Target, a cyclic nucleotide-binding domain-containing protein from Bacteroidota: MKNSNQQRLILIERVLLLKEVSIFSETPESILGEIAHLMEEQTVDPNINIVTEGEIGNCMYIIFQGHVRVHKGNQTLAILKEKNYFGELSLLDTETRSATVTSQSECILYKINQEPFFDLIDFRPEVLKAVMQNLSKRLRDANYKIFELSQKTF

Starting binder, a 63-residue minibinder: MRDQSGMSRAEIIAENRRNRKQGIPSPPVQMIRDATRAIRAFQAEMLRIYPGNPEARAMFTDP

Predicted starting complex, target first:
Amino acid sequence: MKNSNQQRLILIERVLLLKEVSIFSETPESILGEIAHLMEEQTVDPNINIVTEGEIGNCMYIIFQGHVRVHKGNQTLAILKEKNYFGELSLLDTETRSATVTSQSECILYKINQEPFFDLIDFRPEVLKAVMQNLSKRLRDANYKIFELSQKTF
Amino acid sequence: MRDQSGMSRAEIIAENRRNRKQGIPSPPVQMIRDATRAIRAFQAEMLRIYPGNPEARAMFTDP
């Protein structure tokens, strides 16, 4: 029943998922297909630590189904659900994870590993451009958030 | 175009991977690492300036 044509249909669905990820918002669709090709599907049971604070990170995850809790110890920082993602800085460097992400339901995740992603950057300068544009936007958003925090008494 | 006496694409990929493991990433990868290091340094400074602020902790912590 399944054959290579079914795999191509799965690839198209991965491209649609990637369009929801902000780090890839400036990425041309032709390049999204290349990123989708290197993604790995992973199913995770509830209550599993997908990434753990303090461990070396070298991949990011995109949530196709389910939801997860981002936390440091007992403190919940966020609940992430379908079309959300986490660990994007760990895709770009080799630092330790700064928080734990634990599944709250059965999850279907798509994983992007750093090494094949860097291979793509070496051959596709548009990927480098899109990543740098996203990092610049993150700094601008963070600066605006700092302005908001400075207007509050804390 | 491939250099028949030099390397194929697969050989270039393998060489780049070896170089990264030796701490010598390609210029594009190094640019991304440098930019990401700056982001992390910025986040660390914000957490230092606003210690114990739950909103700052949520915004400046990336798993």
């Amino acid at each position: 029943m399944k054959n290579s044509n079914q795999q191509r249909l799965i690839l198209i669905e991965r491209v649609l998922l990637l369009k929801e990820v902000s780090i890839f918002s400036e990425t041309p669709e032709s390049i999204l297909g290349e990123i989708a090709h290197l993604m790995e599907e992973q199913t995770v049971d509830p209550n599993i630590n997908i990434v753990t604070e303090g461990e070396i990170g070298n991949c990011m995850y995109i949530i196709f189904q389910g939801h997860v809790r981002v936390h440091k110890g007992n403190q919940t920082l966020a609940i992430l659900k379908e079309k959300n993602y986490f660990g994007e800085l760990s895709l770009l460097d080799t630092e330790t994870r700064s928080a734990t992400v634990t599944s709250q339901s059965e999850c279907i995740l798509y994983k992007i590993n750093q090494e094949p992603f860097f291979d793509l950057i070496d051959f596709r300068p548009e990927v480098l451009k899109a990543v740098m544009q996203n990092l610049s936007k993150r700094l601008r958003d963070a600066n605006y958030k700092i302005f908001e925090l400075s207007q509050k008494t804390f | 175009m491939r250099d028949q006496s030099g390397m194929s694409r697969a050989e270039i990929i393998a060489e780049n991977r070896r170089n990264r493991k030796q701490g010598i990433p390609s210029p594009p990868v190094q640019m991304i690492r440098d930019a990401t290091r700056a982001i992390r340094a910025f986040q660390a400074e914000m957490l230092r300036i606003y210690p114990g602020n739950p909103e700052a902790r949520a915004m400046f912590t990336d798993p």

The binder's first helix lies against target E115, D119, D122 and F123. Its second follows a largely hydrophobic surface from target L92 to I146, and its third helix and tail reach target L77, S98 and R138. All structures and outcomes here come from computer prediction, not measurement.

## Variant 1

Binder R20 forms salt bridges with target D119 and D122, rests on F118 and hydrogen-bonds to the E115 backbone. How would you rate R20K for predicted binding?

Result: Very harmful, most likely. Lysine pairs with target E115 and D119 but misses D122 and F118, and binder R9, I12 and N16 lose their contacts. Arginine's broad guanidinium group probably anchors the helix in a way charge alone cannot.

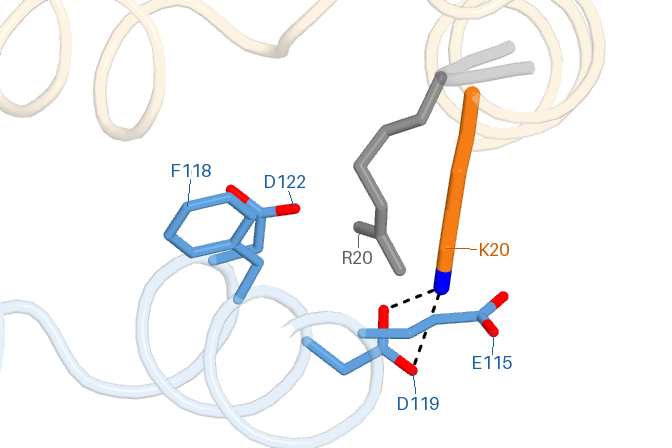
R20K near target E115, F118, D119 and D122, with the old side chain gray, the new one orange and target residues blue. Throughout, dashed lines are the polar contacts of just the one model drawn; the text goes by what most predictions agree on, which may be fewer bonds.

## Variant 2

Binder I13 touches target F123, R20 bridges D119 and D122, and D62 pairs with R138. Does I13W+R20L+D62S make a stronger predicted partner?

Result: No, a far weaker one. No reliable binding arrangement emerges. Losing R20 could be enough, though the mutations cannot be separated.

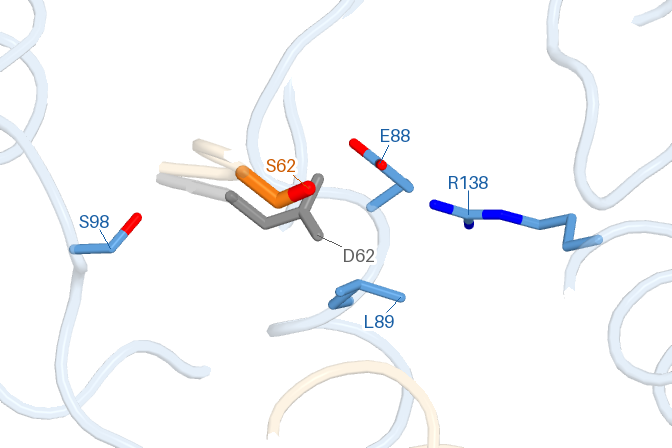
D62S near target E88, L89, S98 and R138.

## Variant 3

Binder R17 forms salt bridges with target E115 and D119, while I13 meets F123 and D62 meets R138. Would switching to I13V+R17L+D62N improve predicted binding?

Result: No, a large setback. The binder's placement is uncertain. Removing charged partners at both ends of the interface is a plausible cause.

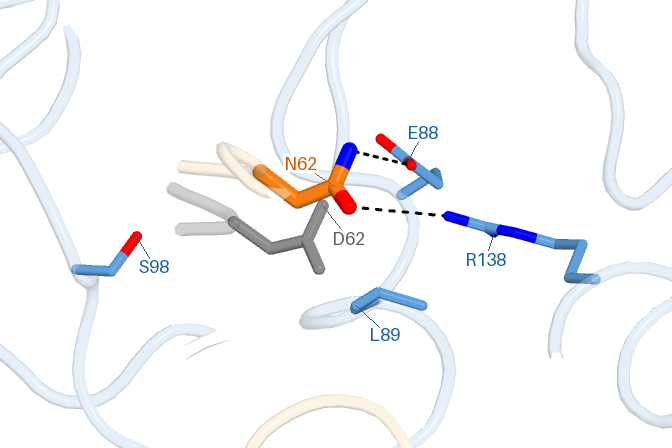
D62N beside target E88, L89, S98 and R138.

## Variant 4

Binder N53, in a loop, has no stable hold on the target. Which way, if any, would N53Q move predicted binding?

Result: It stays put. Glutamine finds no lasting partner either, although binder F42 picks up target L139.

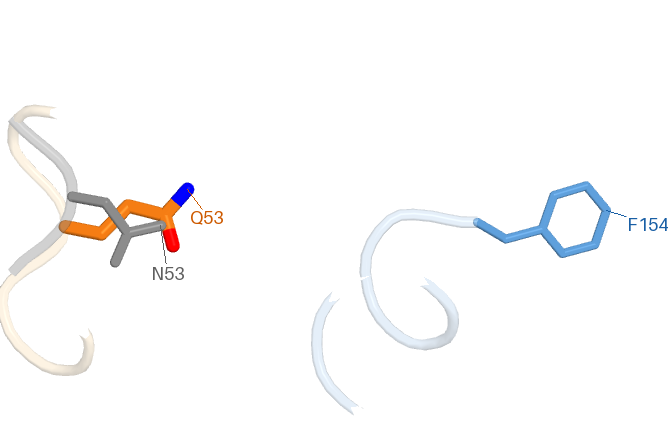
N53Q with target F154.

## Variant 5

Binder R17 and R20 engage the acidic patch around target D119, and A58 grazes L77. Is R17Y+R20K+A58R worth synthesizing for tighter binding?

Result: No, it is predicted to bind worse. Y17 finds no steady partner, R58 only grazes target L77, and K20 again misses D122. A loosened first helix probably contributes, though the contacts do not explain why the loss is smaller than with R20K alone.

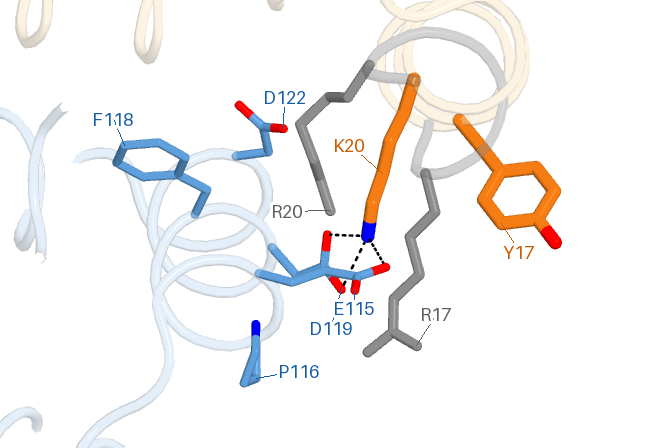
R20K and R17Y near target E115, F118, D119 and D122.

## Variant 6

Binder F42 lies against target A142 and I146, while R17 and R20 hold the acidic patch. How does R17N+R20V+F42D rate?

Result: Harmful to predicted binding. N17 and V20 supply no salt bridges, and binder D62 loses target R138. D42 keeps the old neighbours, but a carboxylate probably suits that nonpolar surface poorly.

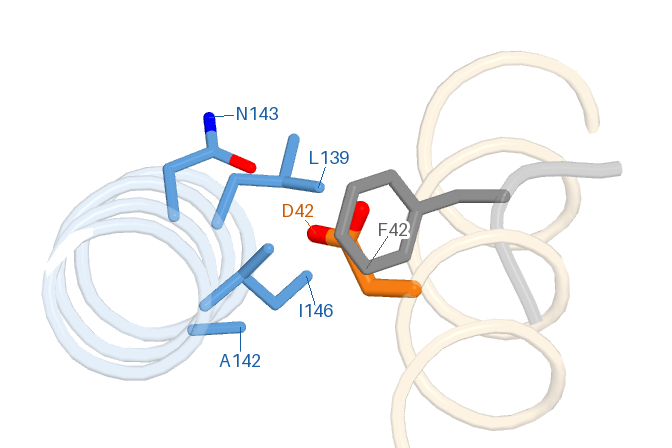
F42D near target L139, A142, N143 and I146.

## Variant 7

Binder S26 hydrogen-bonds to target D122, R33 brushes L92 and F118, and F42 covers A142 and I146. Is S26A+R33A+F42W a stronger predicted partner?

Result: No, a weaker one. W42 adds target L139, but A26 cannot make the hydrogen bond, and A33 has only marginal contact. The missing bond or the bulkier ring may be responsible.

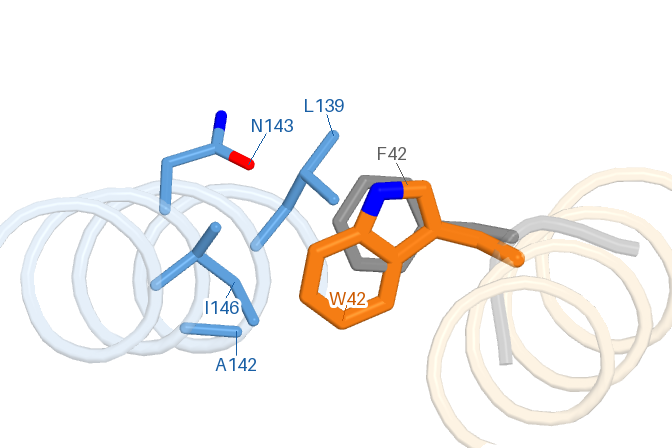
F42W near target L139, A142, N143 and I146.

## Variant 8

Binder R9 rests on target F123, R17 pairs with E115 and D119, and M59 touches K145. Would R9L+R17K+M59Y improve the design?

Result: No, the predicted change is lateral. L9 keeps target F123, K17 keeps only D119, and Y59 adds A142. Either each mutation is tolerated or their effects cancel.

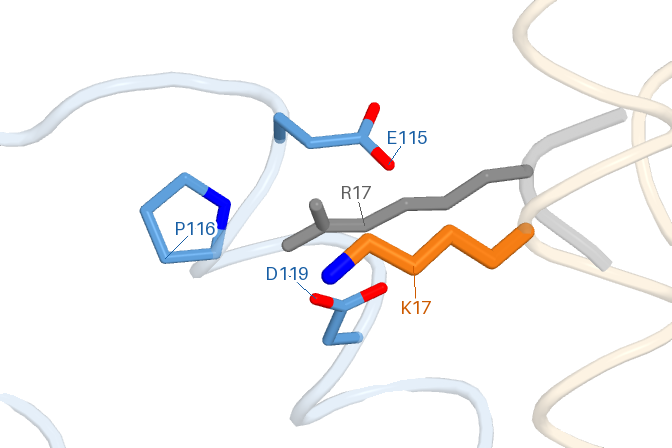
R17K near target E115, P116 and D119.

## Variant 9

Binder A35 sits against target M132, M46 against I146, and R17 against E115 and D119. Where would R17K+A35D+M46Q move predicted binding?

Result: Downward. K17 retains target D119, Q46 has no steady contact, and binder S26 loses D122. D35 meets target L135 and L139, and a charge among leucines is a likely, though unisolated, cause.

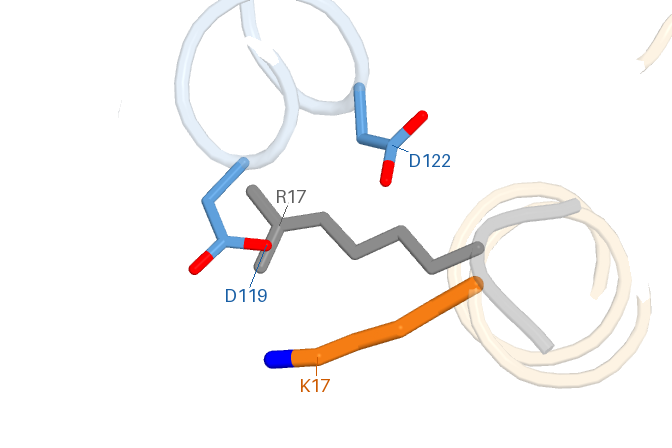
R17K near target D119 and D122, with the old binder laid onto the new pose.

## Variant 10

Binder M46 touches target I146. Is M46Q alone worth making?

Result: Yes, predicted binding improves, and this becomes the best design so far. Q46 keeps target I146, binder F42 gains L139, and binder F60 gains I146, while binder R57 leaves L77. The benefit may come from these aromatic neighbours settling more closely.

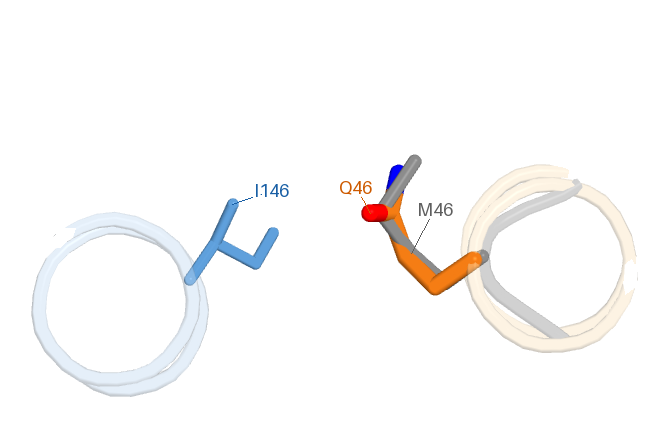
M46Q beside target I146.

## Variant 11

Binder Q22, in the first helix, makes no lasting target contact. How does Q22R rate on top of M46Q?

Result: Neutral for predicted binding. Arginine also finds no partner, so its charge is probably too distant to help.

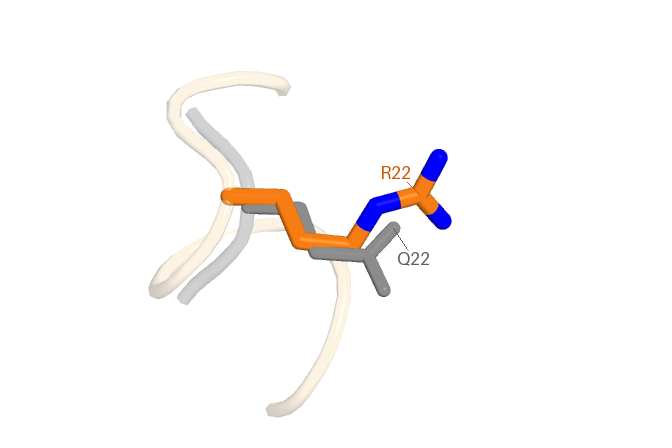
Q22R, with no target residue close enough to draw.

## Variant 12

Binder R57 now touches and hydrogen-bonds to target Q75. Does R57M give a stronger predicted partner than the M46Q design?

Result: No, an equivalent one. Methionine lies along target K72, Q75 and L77, perhaps trading the hydrogen bond for comparable packing.

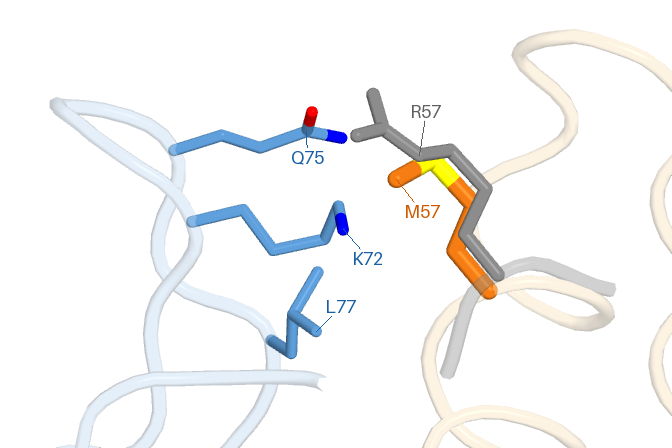
R57M near target K72, Q75 and L77.

## Variant 13

Binder V29 touches target F118, I32 nestles among L92, I121, L128 and V131, and E55 meets L149 and K152. Would V29F+I32L+E55D improve on the best design so far?

Result: No, a large predicted setback. F29 keeps target F118, L32 trades I121 for F118 and M132, and D55 switches to K145. Binder D62 loses target R138. Reshaping the hydrophobic core may displace the binder, although the shorter D55 could also contribute.

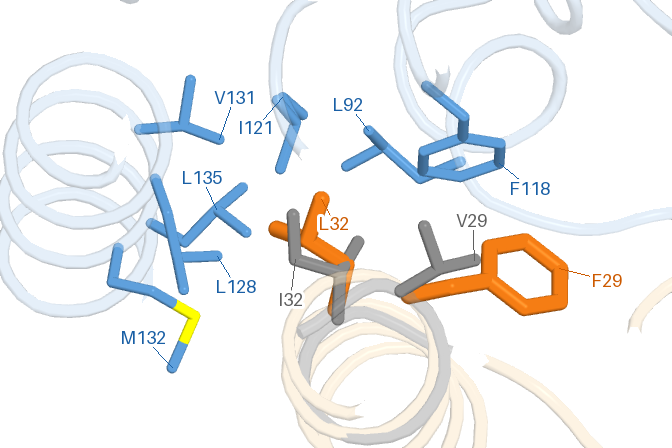
I32L and V29F near target L92, F118, I121, L128, V131 and M132.

## Variant 14

Binder R57 hydrogen-bonds to target Q75. Which way would the charge reversal R57E move predicted binding?

Result: Neither way. Glutamate pairs with target K72, while binder F42 loses L139 and F60 loses I146. Position 57 seems to accept varied chemistry.

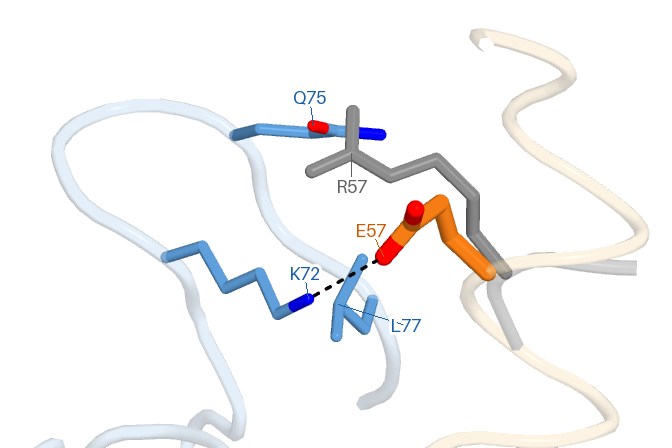
R57E near target K72, Q75 and L77.

## Variant 15

Binder R9 touches target F123, R17 bridges E115 and D119, and A58 brushes L77. Does R9E+R17S+A58T merit synthesis?

Result: No, it is predicted to bind far worse. E9 gains a salt bridge to target R124, and T58 a hydrogen bond to the L77 backbone, but S17 hardly reaches E115 or D119. Stripping positive charge from a helix facing an acidic patch probably outweighs those gains.

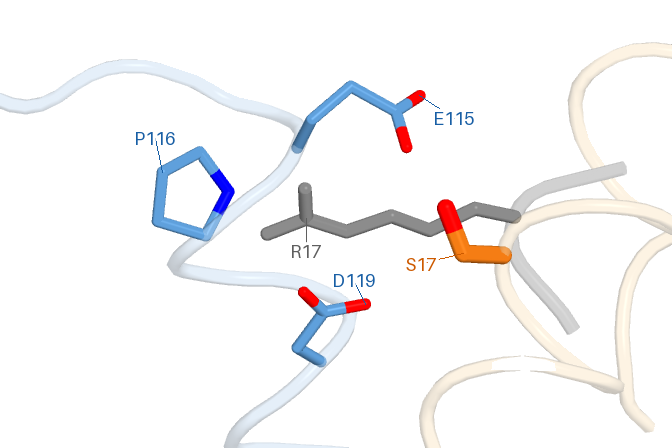
R17S near target E115, P116 and D119.

## Variant 16

Binder R33 skims target L92, T94, Q114 and F118, Q43 skims L89 and R138, and R57 bonds to Q75. How does R33L+Q43N+R57L rate?

Result: Beneficial to predicted binding, making it the best design so far. L33 rests on target D93, L57 on L77, and N43 stays peripheral. Binder D62 adds a hydrogen bond between its backbone and that of target S98. Closer packing may help, but no single mutation can take the credit.

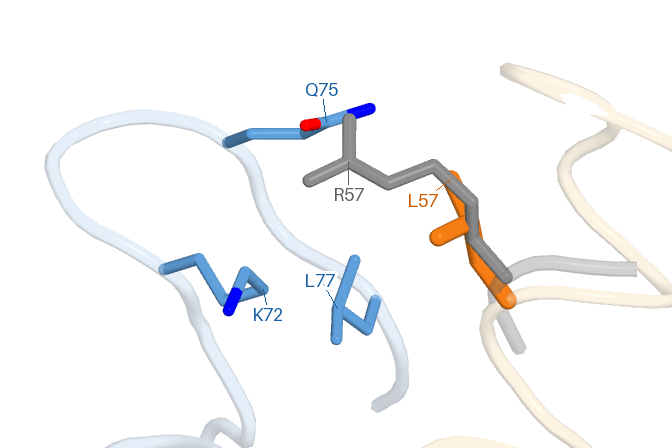
R57L near target K72, Q75 and L77.

## Variant 17

Binder I39 lies against target L89 and L135. Does adding I39M make a stronger predicted partner?

Result: No, an equivalent one. Methionine keeps target L135 and exchanges L89 for L139, apparently an even hydrophobic trade.

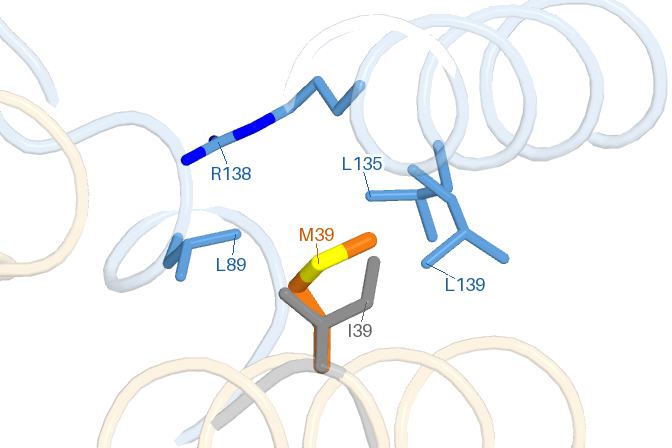
I39M near target L89, L135, R138 and L139.

## What the target wants

The best design overall is variant 16, carrying R33L+Q43N+M46Q+R57L. Its modelled interface is confident, and its predicted binding is far better than the starting binder's.

Final sequence: MRDQSGMSRAEIIAENRRNRKQGIPSPPVQMILDATRAIRAFNAEQLRIYPGNPEALAMFTDP

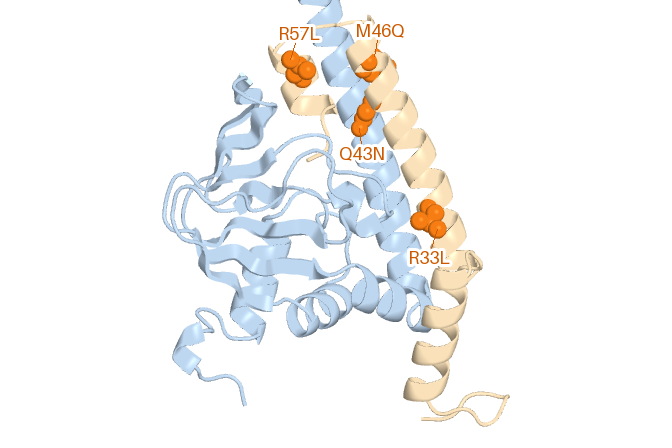
The final complex, with the target pale blue, the binder pale orange and side chains that differ from the start as orange spheres.

The predictions favor arginine at binder position 20, facing target D119 and D122; even lysine is a poor substitute. They also favor a positive side chain at 17, hydrogen bonding from S26 to target D122, and D62 paired with target R138, though these were changed only in combinations.

The second helix supplies the hydrophobic core. The favored design keeps binder V29 and I32 against the target's F118 and L128 region, a small A35 against M132, isoleucine at 39 (methionine does as well), and F42 over A142 and I146. At the edges, glutamine is preferred to methionine at 46, while L33, N43 and L57 are favored as a set.

The predictions argue against stripping the first helix of positive charge and, more tentatively, against aspartate at 35 or 42 and reshaping 29 and 32 together. Extra contacts alone do not ensure better predicted binding, and the mutations tried away from the interface, at 22 and 53, gain nothing.